Target, a rhodanese domain-containing protein from Campylobacterales: MLDLGALKSLSTEEFEQKQAEGFAVIDVRRNDEWEQYGIIEGSHKITFFDESGGYDIDKFLAAFSKIVTSKEQPFILVCAHARRTKSIGEFMSLKLNYENIYELEGGINWGWIDKGYQTINP

Starting antibody Fv: VH: QVQLVQSGAEVKKPGASVKVSCKASGYTFTRHAYNWVRQAPGQGLEWMGEIGPTFGYTYYDEKFQGRVTMTRDTSISTAYMELSRLRSDDTAVYYCARDSISLDFPMAYWGQGTTVTVSS VL: DIQMTQSPSFLSASVGDRVTITCRASQSVSDGLAWYQQKPEKAPKRLIYKASSLQSGVPSRFSGSGSGTEFTLTISSLQPEDFATYYCQQSYSYPFTFGQGTKLEIK

Predicted starting complex, target first:
């Protein structure tokens, strides 16, 4: 049983629908991952975890808040395999009180690329 | 060196609880997810659940839902697994395992195991 | 739940042999598959992750292949220290699941 606060998991089809509705897509991977695999078109690139698993919440929020400007504004977190986005989504829901948080099921690798969807150069 | 050192063997009666500890050293504790896996005598490996990195989400296998609690104390770099309402078929070696630096692939490094025996 | 089935359950081989162990998933796990080695009374050790990536410090005689539902662990030239039980494990979706194990005995 997974209790991640407000975080909801989107299938690939649901992701496409929500992005079309104007939900901001936040790709939280590292630069090397963007270079290796590309990004989903329209994604905002804002790294959360560095290569050693370190993070700077204030730095992340400074960039993030330019895109998502209220606690009610919905957004979709994307990482490689939807593991990092669980931690980030839980934190943003339970500690920062964001209300409408989504992730792509399987992340970009399993939930997008492996299903034959295209990426673009970062 | 990554090192996970678990607490010592436990003997319990049916109906009791057990809390197994897993102390991490040689790295930053909160940057990794910890999984718990058990192995009954002569049997294979059975996944029990995960406590996530950084902020500590938990996911339990349905088989243990309601009986297992996974926690951690970051001040002493220790993860815990507590199993309640023990039965004789809970007799097993209990392992903790940490993910790799990439954070995407679990159970890269394992503790030595803790034997829990449940008998009347 | 995704069931992982290994073949064979037991395998006897000589030093120097090429050994293959297979793992079948009940539904696609993409490349979310790992292989573990467990020696008697010891904790498992991860050999392979992401289906084919070799864990640091693991000898190059170990290799993994496959994607989706069919996976293979290969030991290209069996050594005496490779006597162990081997498990596959998927981390594609919760709950994570292990194969039943393959016990490799050295002749």
């Amino acid at each position: 049983m997974l209790d991640l606060g407000a975080l909801k998991s989107l299938s690939t089809e649901e992701f496409e629908q929500k992005q079309a509705e104007g939900f901001a897509v936040i790709d939280v991977r590292r630069n090397d991952e963007w270079e290796q695999y590309g990004i989903i078109e329209g994604s905002h690139k804002i790294t959360f975890f560095d290569e050693s698993g370190g993070y700077d919440i204030d730095k992340f929020l400074a960039a993030f808040s330019k895109i998502v400007t209220s606690k009610e504004q919905p957004f979709i977190l994307v990482c490689a395999h939807a593991r990092r986005t669980k931690s980030i989504g839980e934190f943003m829901s339970l500690k920062l009180n964001y209300e409408n948080i989504y992730e792509l099921e399987g992340g970009i690798n399993w939930g997008w690329i492996d299903k034959g969807y295209q990426t673009i150069n970062p | 060196q990554v090192q996970l050192v678990q607490s010592g063997a436990e003997v319990k009666k049916p109906g009791a609880s057990v809390k197994v500890s897993c102390k991490a050293s040689g790295y930053t504790f909160t940057r990794h997810a910890y999984n718990w896996v058990r192995q009954a005598p002569g049997q294979g490996l059975e996944w029990m659940g995960e406590i996530g990195p950084t902020f500590g989400y938990t996911y339990y296998d349905e088989k243990f839902q309601g009986r297992v609690t996974m926690t951690r104390d970051t001040s002493i770099s220790t993860a815990y697994m507590e199993l309640s309402r023990l039965r004789s078929d809970d007799t097993a070696v209990y392992y903790c395992a940490r993910d790799s630096i990439s954070l995407d692939f679990p159970m890269a490094y394992w503790g030595q195991g803790t034997t829990v025996t449940v008998s009347s | 739940d995704i069931q992982m089935t290994q073949s064979p359950s037991f395998l006897s081989a000589s030093v120097g042999d090429r050994v293959t162990i297979t793992c079948r998933a009940s539904q696609s796990v993409s490349d979310g598959l790992a292989w573990y080695q467990q020696k008697p009374e010891k904790a498992p050790k991860r050999l392979i992750y992401k289906a084919s990536s070799l864990q640091s410090g693991v000898p190059s005689r170990f290799s993994g292949s496959g994607s989706g539902t069919e996976f293979t662990l290969t030991i290209s030239s069996l050594q005496p220290e490779d006597f162990a039980t081997y498990y596959c494990q998927q981390s594609y979706s919760y709950p994570f699941t292990f194969g039943q194990g393959t016990k490799l005995e050295i002749k």

The site included an aromatic patch (F48, F49, Y55, F91), a basic stretch (R83, R84, K86), the N-terminal residues and W110. Binder residues are marked HC (heavy chain) or LC (light chain), unmarked residues are the target's, and numbering is sequential along each chain. At the start, HC CDR2 lay against the N-terminus and the helix bearing E90, HC CDR3 covered H81, R83 and R84, and the LC met W110. All structures and effects on binding were computed, not measured.

In trial 1, HC D99S seemed inconsequential for predicted binding. The CDR3 aspartate had only grazed R83, and the serine made no lasting contact, so there was probably little to lose. The starting design remained the incumbent, the best design so far.

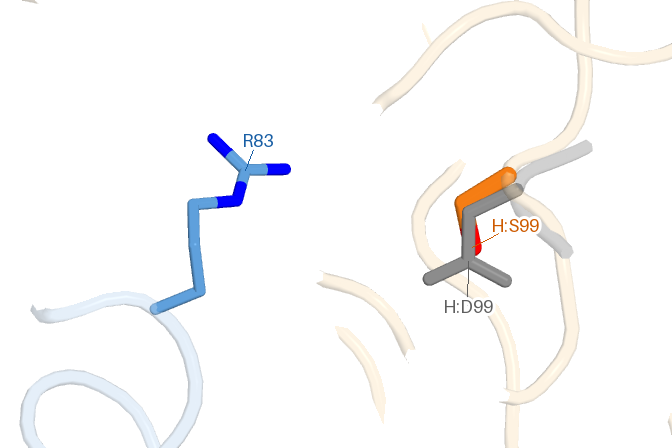
HC D99S beside R83, with the old side chain in gray, the new one in orange and the target in blue. Dashes in these pictures mark polar contacts in a single prediction; the text counts only contacts that most of the models share.

In trial 2, the predicted effect of HC R31F was stronger binding. The CDR1 arginine had hydrogen-bonded to the S52 backbone and rested on G53 and G54. The phenylalanine instead sat among F48, F49, Y55, S87 and F91, with a backbone hydrogen bond to S87. Covering this aromatic patch with a nonpolar group probably drove the gain, though HC D99 also picked up a salt bridge to R83. The edit was kept.

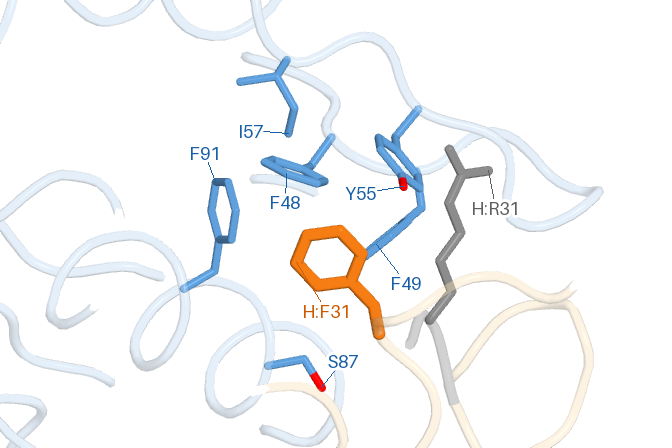
HC R31F with F48, F49, Y55 and F91, the old binder overlaid on the new pose.

Introducing HC Y57N and LC D31I in trial 3 was predicted to lower binding sharply. The CDR2 tyrosine had spanned L2, D3, L4 and K86 while its backbone bonded to E90, whereas asparagine only brushed L4. In LC CDR1, isoleucine could not replace the aspartate's hydrogen bond to W110. The pose shifted as well. Either loss could have contributed, and both edits were dropped.

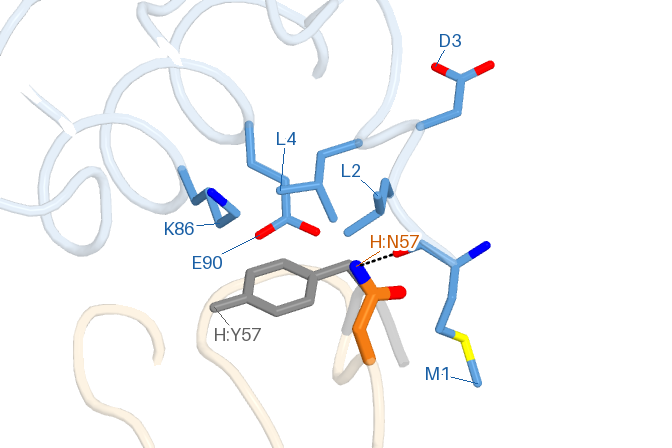
HC Y57N with L2, D3, L4, K86 and E90.

In trial 4, HC T30A, HC F31N, HC T54L and HC I101S together were expected to improve binding. The aromatic patch changed hands: HC N31 moved to Y55 and the G53 backbone, while HC L54, replacing a threonine that had touched K95, nestled against F48, F49, Y55, S87, I88 and F91. HC S101 kept the isoleucine's contact with S52 and added a hydrogen bond to the E51 backbone. HC position 30 made little contact either way. Leucine plausibly suited the patch well, but its share of the gain was not isolated. All four edits were carried forward.

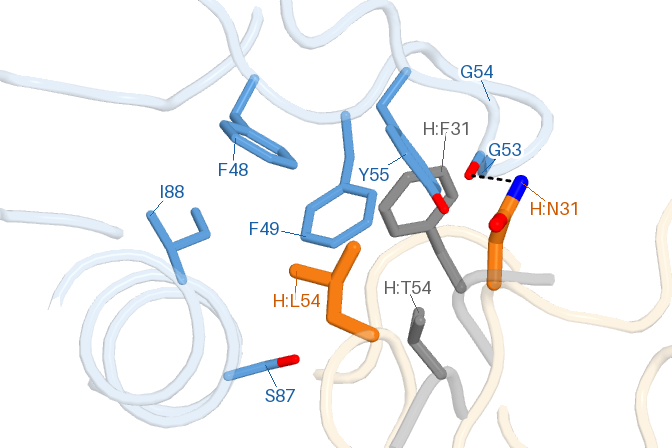
HC F31N and HC T54L with F48, F49, G53 and Y55, the old binder overlaid on the new pose.

With HC N31R, HC L54Q, HC S102T and HC L103D in trial 5, the computed verdict was impairment. HC R31 touched F49 and G53, but the polar HC Q54 all but left the patch. In CDR3, HC T102 lost a backbone hydrogen bond to R84, and HC D103 gave up the leucine's contacts with F49, R83 and R84 without pairing with either arginine. Losing both leucines was a likely cause. The incumbent stood.

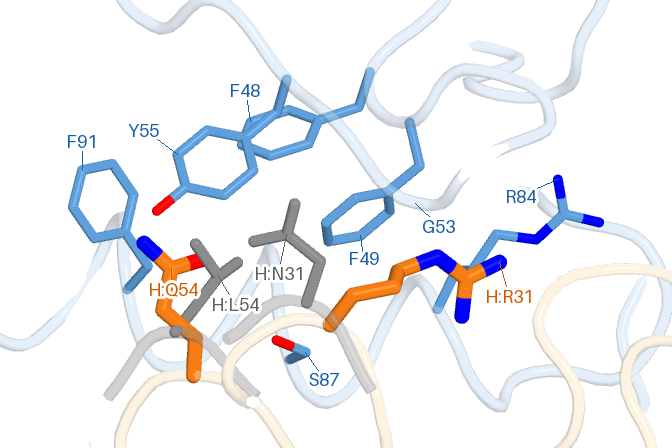
HC L54Q and HC N31R with F48, F49, G53, Y55 and F91.

The trial 6 variant, carrying HC S101G and HC L103V, was modelled as a weaker binder than the incumbent. Glycine lost the serine's hydrogen bond to E51. Valine still met R83 and R84 but no longer reached F49, perhaps because it is shorter than leucine. Neither edit was kept.

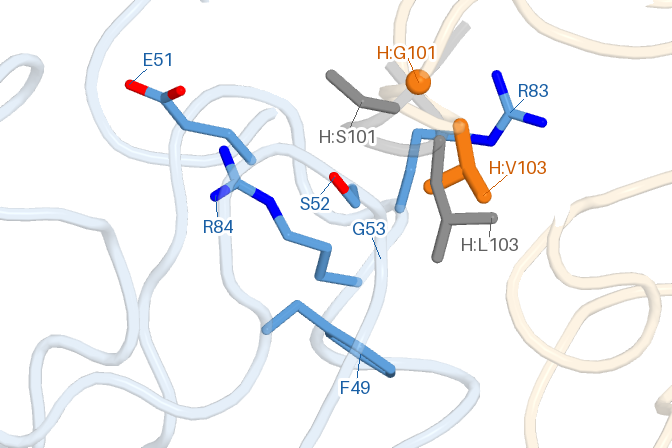
HC L103V and HC S101G with F49, E51, R83 and R84.

HC S102R, in trial 7, appeared to make little difference to predicted binding. The serine's backbone bond to R84 gave way to salt bridges with D32 and E51. However, the arginine also lay close to the positive R30, and HC D104 lost its hydrogen bond to H81, so gains and costs may have cancelled. The serine stayed.

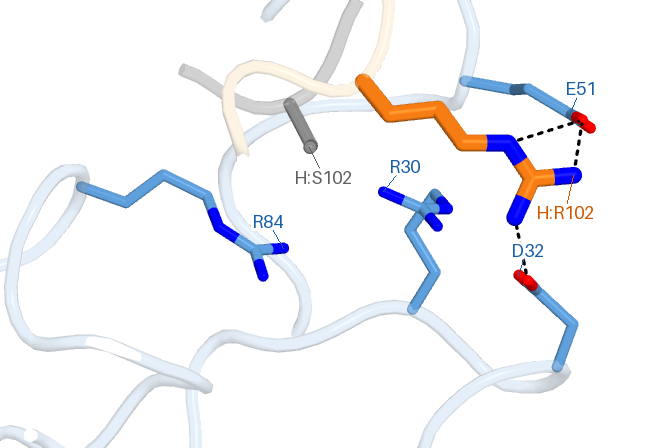
HC S102R with R30, D32, E51 and R84.

In trial 8, the expected effect of HC L54G, HC Y57A, HC T58I and LC D31S was much weaker binding. Glycine left the aromatic patch nearly bare, and alanine kept the backbone bond to E90 but lost the ring's contacts with L2, L4 and S87. HC position 58 stayed peripheral and LC S31 still bonded to W110, which pointed to the two truncations as the likelier cause. The set was discarded.

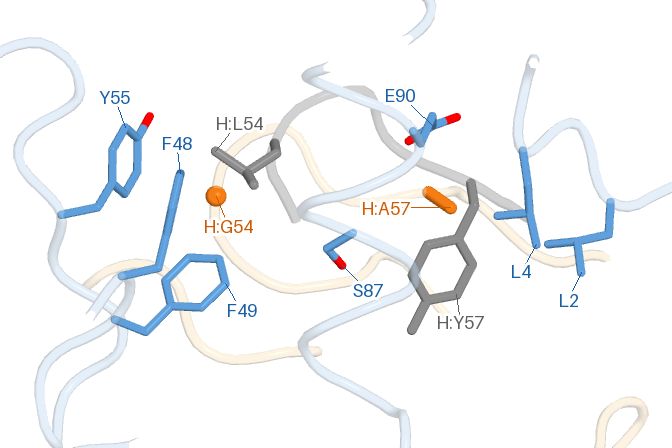
HC L54G and HC Y57A with L2, L4, F49, Y55 and E90.

Introducing HC E50Q, HC F55V, HC S102M and LC G32H in trial 9 greatly lowered predicted binding. In the incumbent, HC E50 formed a salt bridge with R83, HC F55 leaned on E90 and L94, the HC S102 backbone bonded to R84, and LC G32 skimmed W110. The variant could not be placed reliably on the target, so there were no new contacts to explain the result. The incumbent was retained.

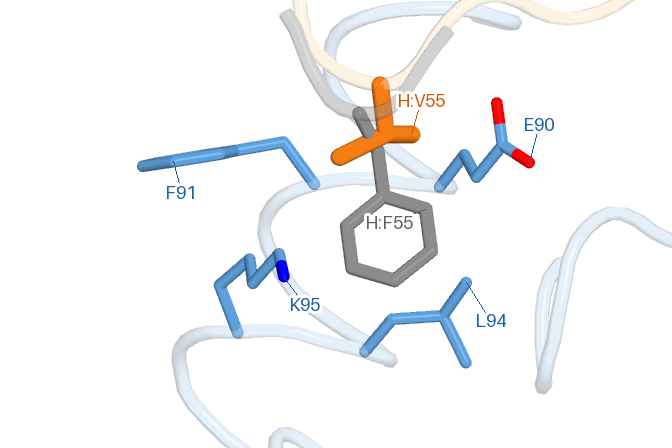
HC F55V with E90, F91, L94 and K95.

In trial 10, HC F55M and LC F96Y were expected to improve binding. The flexible methionine kept the contacts with E90 and L94 and also reached F91. In LC CDR3, tyrosine turned a simple contact with R83 into a hydrogen bond, presumably through its hydroxyl, and HC D99 regained its salt bridge to the same arginine. Either edit might have supplied the gain, and both entered the incumbent.

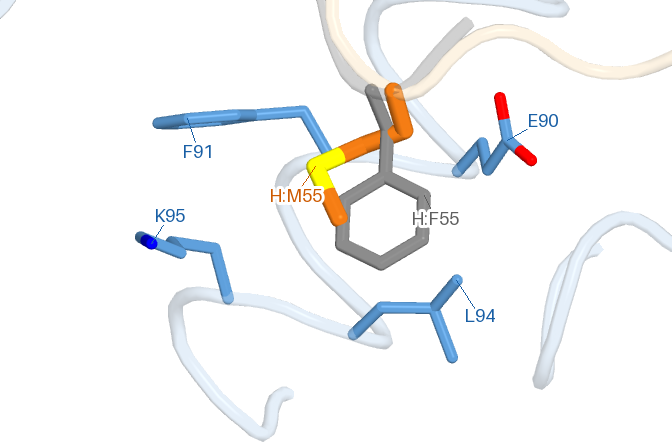
HC F55M with E90, F91, L94 and K95.

For HC L103I and LC G32Y in trial 11, the computed verdict was severe impairment. The leucine had fitted against F49, G53 and R84, with a backbone bond to R83. No dependable pose emerged to show what changed. As in trial 9, a ring had replaced LC G32 beside W110, which suggested crowding, though that edit was never tested alone. The pair was dropped.

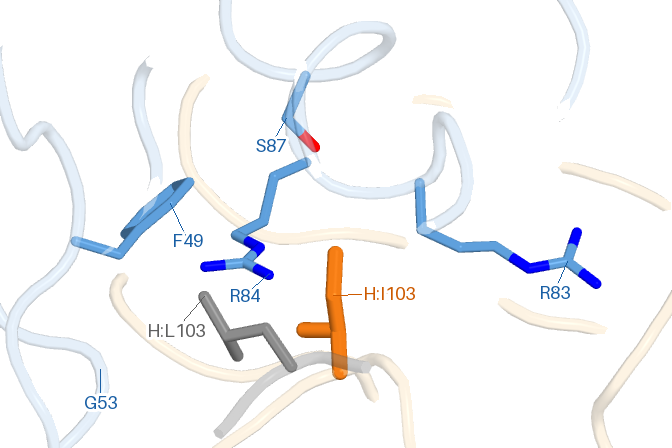
HC L103I with F49, G53, R83 and R84.

The HC Y57N variant of trial 12 was predicted to be a weaker binder than the incumbent. Tyrosine had covered L2, L4, K86, S87 and E90 and made a backbone bond to E90, while asparagine held only L4. As a lone edit, this gave direct support to the idea that the broad ring mattered here. The tyrosine stayed.

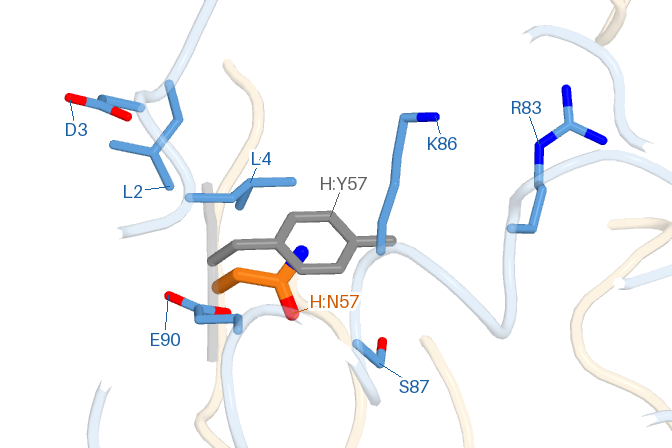
HC Y57N with L2, L4, K86, S87 and E90.

In trial 13, HC D99E seemed neutral for predicted binding. Both acids formed a salt bridge with R83, which apparently tolerated the extra length. The edit was not adopted.

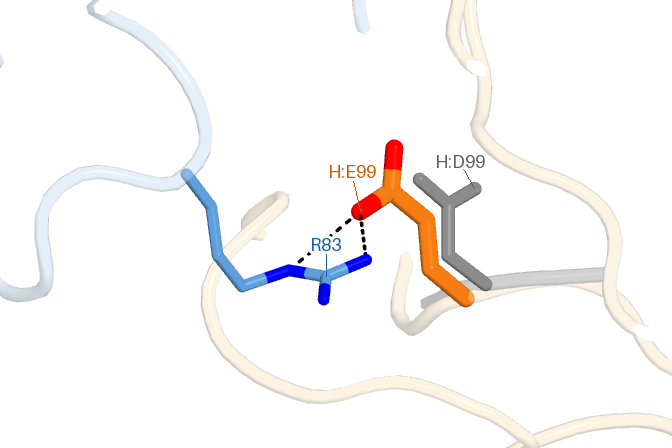
HC D99E with R83.

In trial 14, the modelled effect of HC L54F, HC Y57V, HC T58V and LC Y94A was much weaker binding. Although larger than leucine, HC F54 kept F49, Y55 and S87 but missed F48 and F91. HC V57 touched only L4 and E90. The other two edits removed faint contacts with the N-terminus, and HC Y59 also lost L2. A poorer fit at both nonpolar surfaces was a plausible cause, and the incumbent stood.

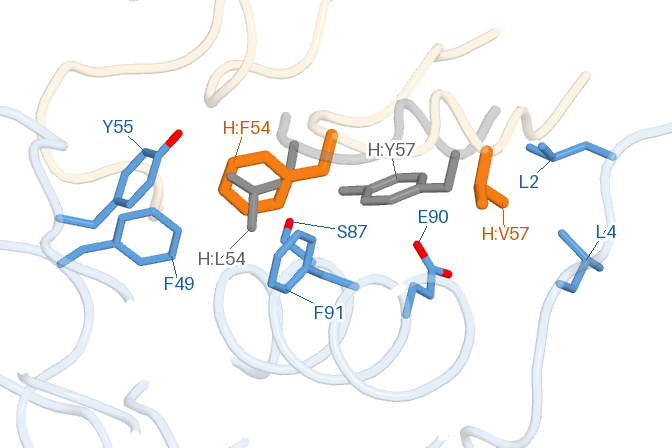
HC L54F and HC Y57V with L2, L4, F49, Y55 and F91.

Introducing HC Y57F in trial 15 was predicted to leave binding intact. Phenylalanine reproduced the tyrosine's contacts, including the backbone bond to E90, implying that the hydroxyl added little. The incumbent was unchanged.

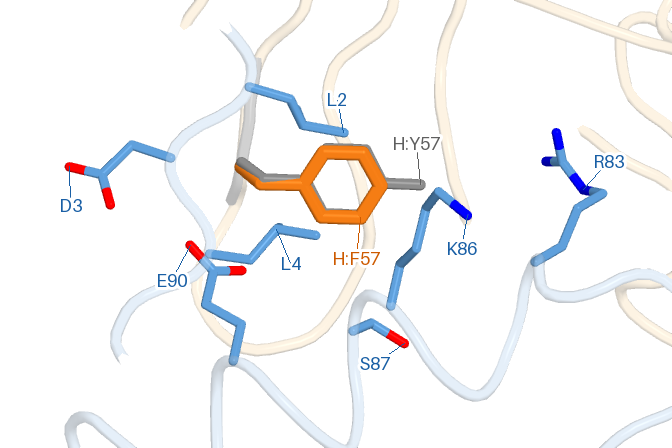
HC Y57F with L2, L4, K86, S87 and E90.

The best design overall came from trial 10 and was predicted to bind far better than the start. Its net edits were HC T30A, HC R31N, HC T54L, HC F55M, HC I101S and LC F96Y.

Final design: VH: QVQLVQSGAEVKKPGASVKVSCKASGYTFANHAYNWVRQAPGQGLEWMGEIGPLMGYTYYDEKFQGRVTMTRDTSISTAYMELSRLRSDDTAVYYCARDSSSLDFPMAYWGQGTTVTVSS VL: DIQMTQSPSFLSASVGDRVTITCRASQSVSDGLAWYQQKPEKAPKRLIYKASSLQSGVPSRFSGSGSGTEFTLTISSLQPEDFATYYCQQSYSYPYTFGQGTKLEIK

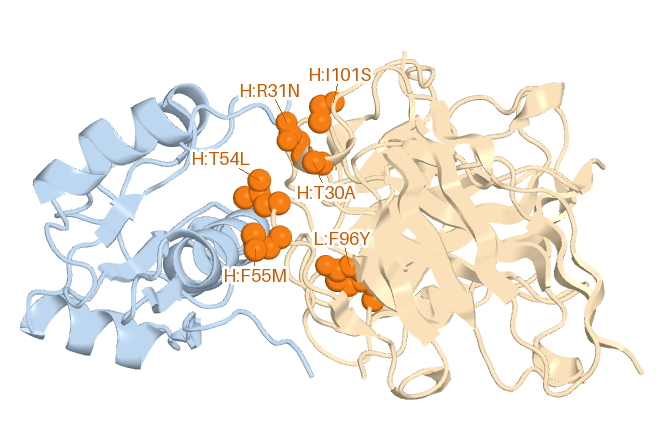
The final complex, with the target in pale blue, the binder in pale orange and side chains that differ from the start as orange spheres.

The predictions favored a nonpolar side chain on the F48, F49, Y55 and F91 patch, supplied first by HC F31 and then by HC L54. They also favored an aromatic ring at HC position 57, either tyrosine or phenylalanine, between the N-terminus and the E90 helix. Evidence from combined edits supported methionine at HC position 55, serine at HC position 101 and leucine at HC position 103. The best design surrounded R83 with the acids HC E50 and HC D99 and a hydrogen bond from LC Y96, while LC CDR1 offered small polar residues to W110.

The clearest thing to avoid was losing the ring at HC position 57. Variants that replaced HC L54 or HC L103, or enlarged LC G32, also fared worse, though always alongside other edits. Extra salt bridges from HC position 102 brought no predicted gain.